# Mutating a nanobody against a bacterial FERM domain-containing protein

The target is a bacterial FERM domain-containing protein, possibly just one domain of it: MLDIERQAMQMLLAGDHPALETLRQQFEQCHVLARDITDVGFFATFEVRRDAPRIHSRQRLVIGDVCADVERLADGCGFLLFVDDGLLQMLECHLWGGDSLPPNARYTRFYYVHRRPPPRVTKTQKRDVEALYSLLEM

The starting binder is a 116-residue nanobody: QVQLQESGGGLVQAGGSLRLSCAASGNIVRIKIMGWYRQAPGKEREFVAGISQTDEPVADSVKGRFTISRDNAKNTVYLQMNSLKPEDTAVYYCAAIVTGGRRRYWGQGTQVTVSS

Co-folded model of the target and the binder:
Amino acid sequence: MLDIERQAMQMLLAGDHPALETLRQQFEQCHVLARDITDVGFFATFEVRRDAPRIHSRQRLVIGDVCADVERLADGCGFLLFVDDGLLQMLECHLWGGDSLPPNARYTRFYYVHRRPPPRVTKTQKRDVEALYSLLEM
Amino acid sequence: QVQLQESGGGLVQAGGSLRLSCAASGNIVRIKIMGWYRQAPGKEREFVAGISQTDEPVADSVKGRFTISRDNAKNTVYLQMNSLKPEDTAVYYCAAIVTGGRRRYWGQGTQVTVSS
Repeated sequence: MLDIERQAMQMLLAGDHPALETLRQQFEQCHVLARDITDVGFFATFEVRRDAPRIHSRQRLVIGDVCADVERLADGCGFLLFVDDGLLQMLECHLWGGDSLPPNARYTRFYYVHRRPPPRVTKTQKRDVEALYSLLEM
Repeated sequence: QVQLQESGGGLVQAGGSLRLSCAASGNIVRIKIMGWYRQAPGKEREFVAGISQTDEPVADSVKGRFTISRDNAKNTVYLQMNSLKPEDTAVYYCAAIVTGGRRRYWGQGTQVTVSS
């Protein structure tokens, strides 16, 4: 598990909700099955234990309210956490700016974004838990 | 595999509005992230606005004035530019990241000129 993956997942899975508690249990016991680093970001595919508890929702769930600054890049990145069939599937990082991801990129500041109501709120350490919990209960 | 074509640029007076379009063709089901970028003469290309499954960031320099949106039926992304300033004069580029793609695919650009 890379430090960037651990840091992003810690923020993505933060909160006091039964679904998040279940996903944290999955994460503690999971392995990174595959990793792909590209000019525009990276992917980390998870392998969750077969006996791990699943969240109740079996539909595809995407948690995407975590961003980070990237050293030497102006516009940073966003993260997407995919949950499928109640299990952690994949973490994706994507750059917003037009520059390529530098070798050995350093991610220097993690923060939440709030999408609603406009305008978009950025660089906050306070998660919009109402929006998140509504997503988790769908 | 993916082709992007910008349109809607032109000459406009300061305070005016323009709507840029980016029409995607080819293997469009793989497009996961799109964005608008601009480059003024003698300056580096800068991010303007992006759109993903969950987020629509806008650069601070255009916040409150520019809005990105998507029409999935037409495979088209729009940049609504209001309250235009001479500083917004640039070539505007659309770009996309596709599933499994390792780089951005770029359009050819469209010129926006804002006169004072």

The site is mostly strands with adjoining loops. At the start, the binder's CDR1 meets target E92, H94 and W96, while CDR2 reaches toward V62, G64 and L80. CDR3 lies along target D36 to V40, and binder framework residues rest against the loop from W96 to G98. Numbering runs sequentially along each chain, with no antibody scheme.

Every structure and outcome here is a computed prediction, untested by experiment. Each trial mutates the working design, the best so far, and is compared with it.

## Trial 1: G50D+R104N

Binder G50, in CDR2, only grazes target W96. R104, in CDR3, packs against target V40 and hydrogen bonds to the backbone of L95 and G97.

The variant scores far below the starting design, with no reliable pose. Asparagine is probably too short for arginine's backbone bonds, and aspartate may crowd W96, but either mutation could be responsible.

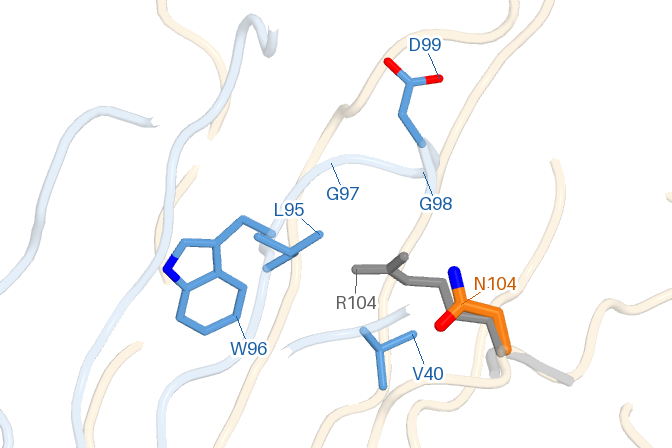
Binder R104N, overlaid on the starting pose near target V40, L95 and G97, with the old side chain gray, the new one orange and target residues blue. The close-ups each come from a single predicted structure, whose polar contacts are dashed; some don't hold up in repeat predictions, and the text doesn't count them.

## Trial 2: D55Q

In CDR2, binder D55 forms a salt bridge with target R120.

This version scores above the start and becomes the working design. Q55 hydrogen bonds to the backbone of target G64 and packs against W96 and V113. Binder E56 gains a salt bridge with target R115, while binder T54 loses contact with V62. A longer, neutral side chain seems to suit this spot because it can both lie against nonpolar residues and donate a hydrogen bond.

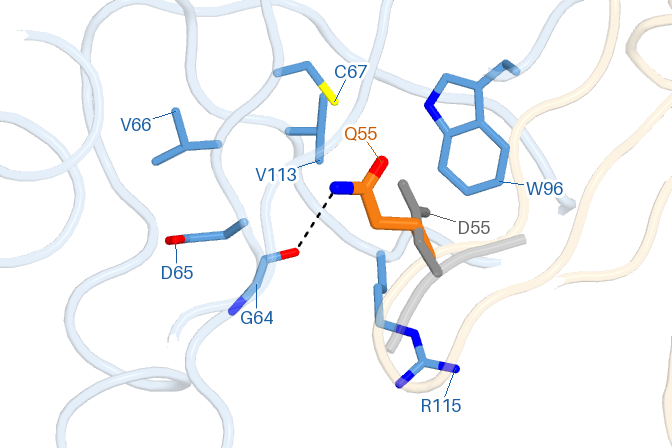
Binder D55Q with target G64, W96, V113 and R115.

## Trial 3: Q55H+G101N

Binder Q55 has those contacts with target G64, W96 and V113. G101, in CDR3, brushes target T38 and V40.

The pair lands far below the working design, and no dependable pose emerges. A rigid histidine ring may not fit where glutamine does, or CDR3 may need glycine's flexibility.

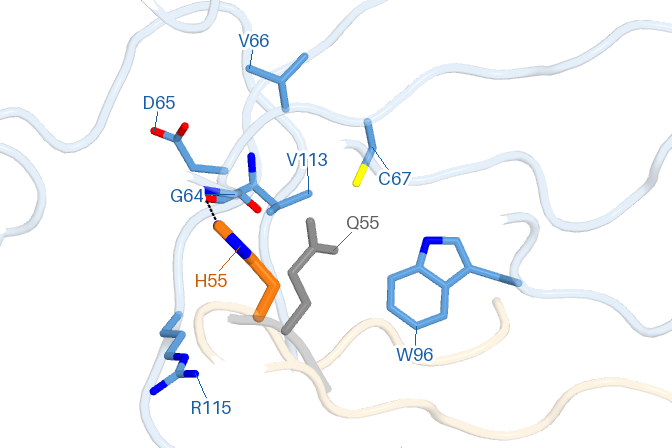
Binder Q55H with target G64, W96 and V113.

## Trial 4: E56L+I97D+R102G

Binder E56 pairs with target R115, and binder I97 packs against target V40. Binder R102 forms a salt bridge with target D36, rests on T38 and hydrogen bonds to the backbone of I37 and, through its own backbone, D39.

Together these score far below the working design, leaving the placement uncertain. Stripping R102's side chain and putting a charge beside nonpolar V40 are both plausible costs, though the trial cannot separate the three mutations.

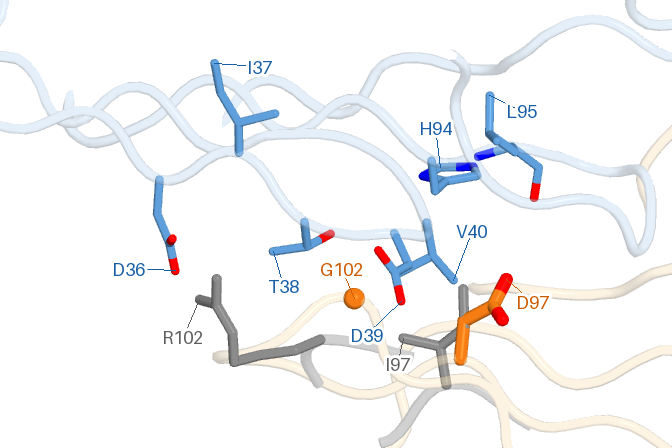
Binder R102G and I97D, overlaid on the working design's pose beside target D36 to V40.

## Trial 5: T54V

Binder T54, in CDR2, packs against target G64 and L80. It hydrogen bonds to the G64 backbone and has a backbone hydrogen bond with R115.

Valine scores below threonine. It still touches target G64 and R115, but both hydrogen bonds and the L80 contact disappear, as does binder E56's salt bridge. The two side chains have nearly the same shape, so threonine's hydroxyl probably helps position the loop.

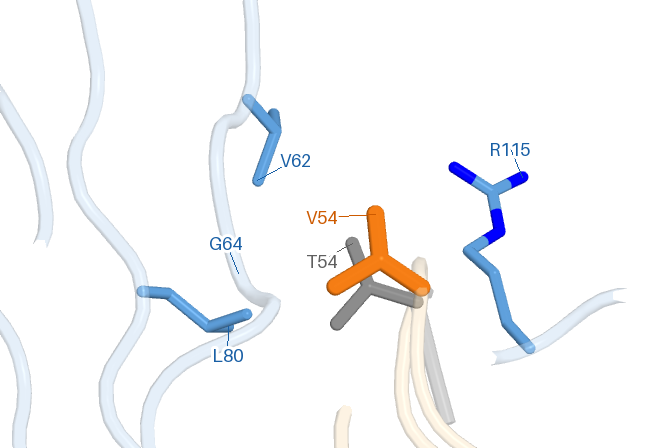
Binder T54V with target V62, G64, L80 and R115.

## Trial 6: I33A+Q55I

Binder I33, in CDR1, packs against target H94. Binder Q55 bonds to the target's G64 backbone and lies against W96 and V113.

The result is far below the working design. A33 hardly reaches H94, and I55 keeps the packing but cannot offer a side-chain hydrogen bond. Binder W106 also loses target G98. Lost bulk at 33, lost polarity at 55 or both may explain the drop.

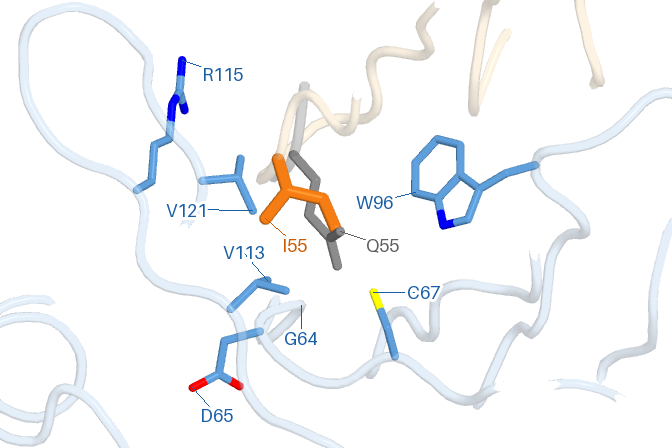
Binder Q55I with target G64, W96 and V113.

## Trial 7: K32R+I51L+T54N

Binder K32, in CDR1, forms a salt bridge with target E92. Binder I51 skims target W96, and T54 bonds to target G64 and R115.

This combination scores far below the working design. R32 keeps the salt bridge and L51 remains peripheral, but N54 retains only packing against G64. Binder Q55 gains a hydrogen bond to the backbone of target F79, suggesting that CDR2 shifts. Position 54 is a reasonable suspect: asparagine, like valine, loses threonine's bonds, so polarity alone may not suffice.

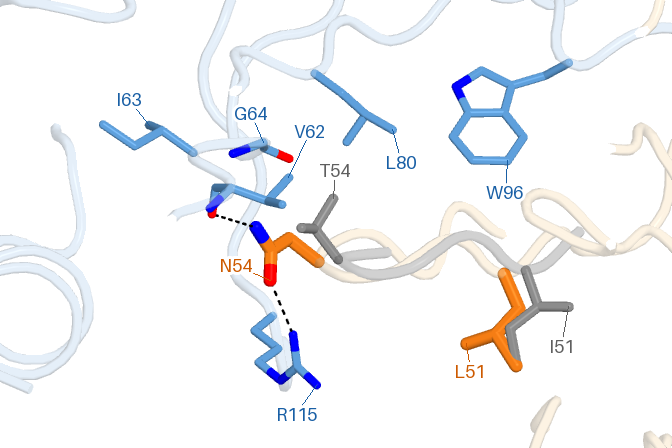
Binder T54N and I51L with target G64, L80, W96 and R115.

## Trial 8: Q55N+R102W

Binder Q55 sits among target G64, W96 and V113, while binder R102 grips the stretch from target D36 to D39.

The variant falls far below the working design and yields no trustworthy pose. Asparagine has glutamine's amide with less reach, and tryptophan cannot pair with D36's charge. Either change might unsettle the interface.

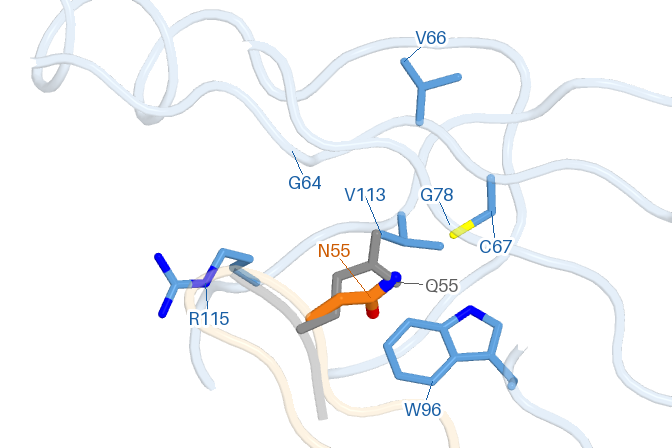
Binder Q55N with target G64, W96 and V113.

## Trial 9: Q53L+G100R

Binder Q53, in CDR2, makes only glancing contact with target V62, L80, F82 and R115. G100, in CDR3, has no consistent partner.

These mutations score above the working design, and both carry forward. L53 packs against target V62, L80 and F82, a hydrophobic patch that should suit leucine better than a polar amide. R100 packs against target F43. Each adds contact, so the credit cannot be assigned to one.

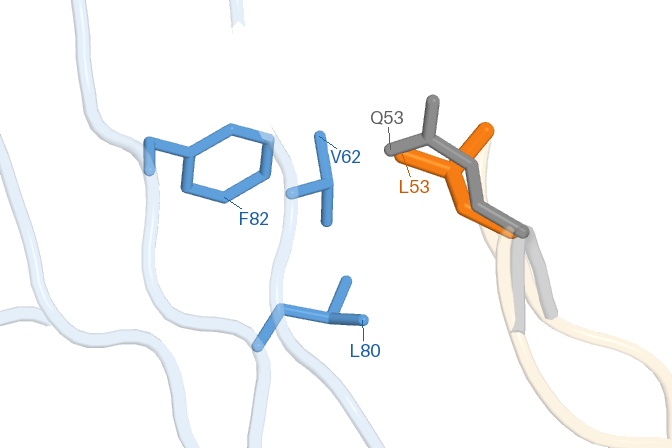
Binder Q53L with target V62, L80 and F82.

## Trial 10: S52D+P57M+V58Y

Binder S52 and P57 both pack against target W96. Their CDR2 neighbor V58 makes no lasting contact.

The trio scores above the working design and replaces it. D52 hydrogen bonds to target H94 and packs against H94 and W96. M57 keeps the W96 contact, and Y58 reaches target V121, although binder T54 loses L80. The new hydrogen bond and broader nonpolar coverage may both help, but neither is tested alone.

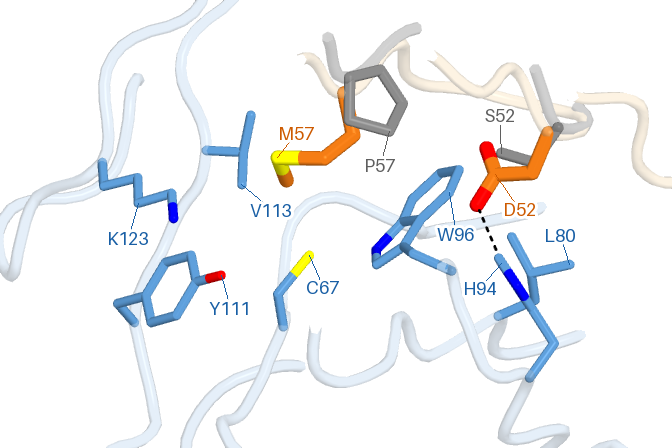
Binder S52D and P57M with target H94, W96, Y111 and V113.

## Trial 11: G50P

Binder G50 lies at the edge of contact with target W96.

Proline scores below glycine. P50 does pack against W96, and binder I33 joins it there. However, binder Y58 loses target V121, R102 loses its bond to target I37, and R104 loses target V40. Filling this space seems to shift the binder at the expense of contacts elsewhere.

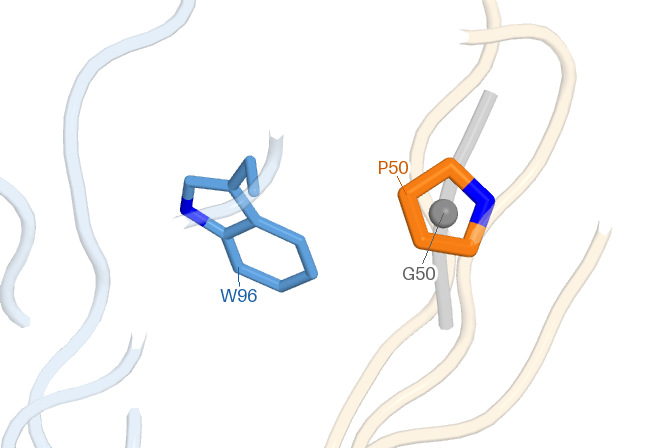
Binder G50P beside target W96.

## Trial 12: I51Q

Binder I51 has only slight contact with target W96.

The variant scores about level with the working design, which keeps isoleucine. Q51 is just as marginal, so this side chain probably contributes little to the interface.

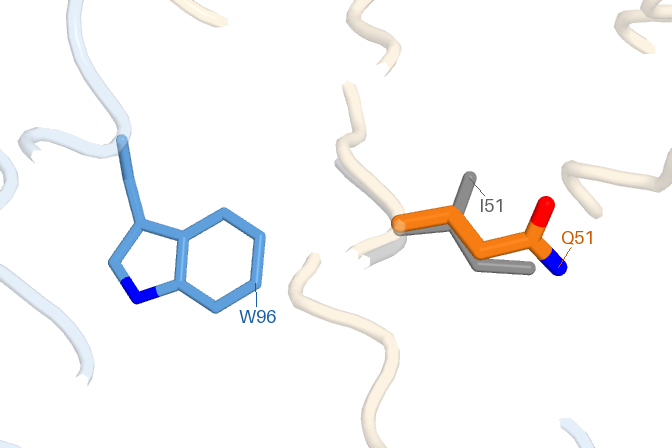
Binder I51Q beside target W96.

## Trial 13: E56T

Binder E56 packs against target R115 and forms a salt bridge with it.

Scores are roughly even, and E56 stays. T56 gives up R115 and only brushes target V121. The salt bridge therefore looks dispensable, perhaps because water competes for both charges.

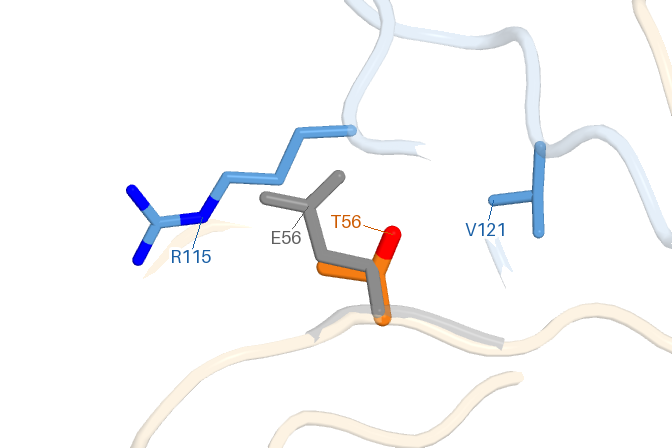
Binder E56T with target R115 and V121.

## Trial 14: K32R+M57Y

Binder K32 packs and pairs with target E92, and binder M57 rests on target W96.

This pair scores below the working design. Y57 keeps W96, adds packing against target C67 and hydrogen bonds to Y111. R32 keeps the salt bridge but comes close to the positive charge of target R60. Repulsion may outweigh the added contacts, or tyrosine may fit less comfortably than methionine.

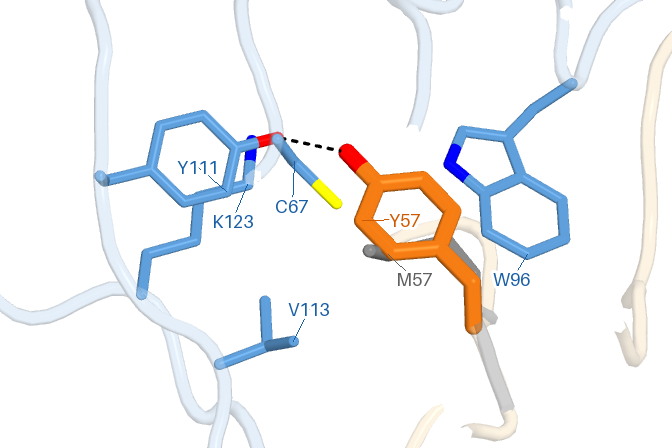
Binder M57Y with target C67, W96 and Y111.

## Trial 15: I33L+G101R+R104S

Binder I33 packs against target H94, and G101 lightly touches target T38, V40 and F43. Binder R104 lies on target V40 and bonds to the L95 and G97 backbone.

The variant comes in far below the working design. L33 packs against H94 and W96, but R101 finds no regular partner and S104 scarcely reaches V40. Binder W106 loses target G98, and binder K63 approaches the like-charged target K123. Losing R104's backbone bonds is a plausible cause, consistent with trial 1, though neither trial isolates it.

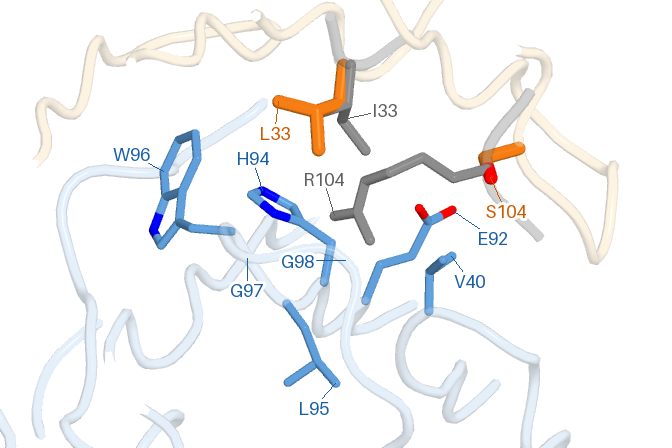
Binder R104S and I33L with target V40, H94, L95, W96 and G97.

## The resulting design

The best design comes from trial 10 and carries S52D+Q53L+D55Q+P57M+V58Y+G100R: QVQLQESGGGLVQAGGSLRLSCAASGNIVRIKIMGWYRQAPGKEREFVAGIDLTQEMYADSVKGRFTISRDNAKNTVYLQMNSLKPEDTAVYYCAAIVTRGRRRYWGQGTQVTVSS

It scores far above the start, with a confidently predicted interface. In this model binder Q55 keeps only its packing against target V113, and R100's contact with target F43 is no longer evident.

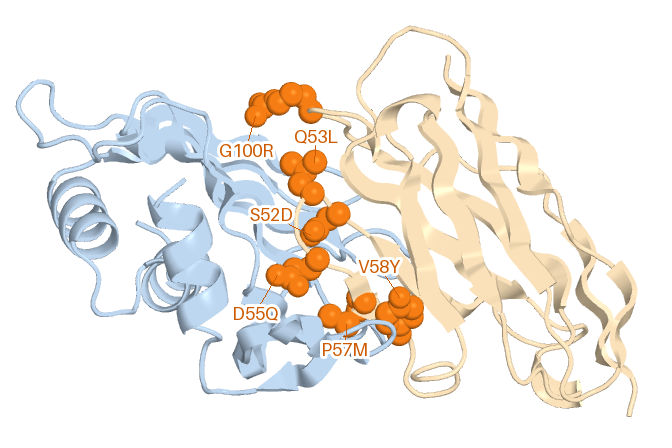
The final complex, with the target pale blue, the binder pale orange and side chains that differ from the start as orange spheres.

## What this target wants from a binder

The predictions favor a binder that surrounds target W96 and its loop, using aromatic framework residues Y37, F47 and W106 together with M57. Beside these, binder I33 supplies nonpolar bulk and D52 a hydrogen bond for target H94, while K32 pairs with target E92.

In CDR2, the favored pattern is leucine at 53 for the target's V62, L80 and F82 patch, threonine at 54 for the G64 backbone, neutral glutamine at 55 against V113, and tyrosine at 58 against V121. In CDR3, it is nonpolar I97 on target V40 and two long arginines: R102 for target D36 and the nearby backbone, and R104 for the L95 and G97 backbone.

Binder positions 51 and 56 each tolerate the single substitution tested. The predictions argue against proline at 50 and valine at 54. They also suggest caution with arginine at 32 and with replacing G101, R102 or R104, although that evidence comes only from combined mutations. Added contacts appear most useful when they leave the existing backbone hydrogen bonds intact.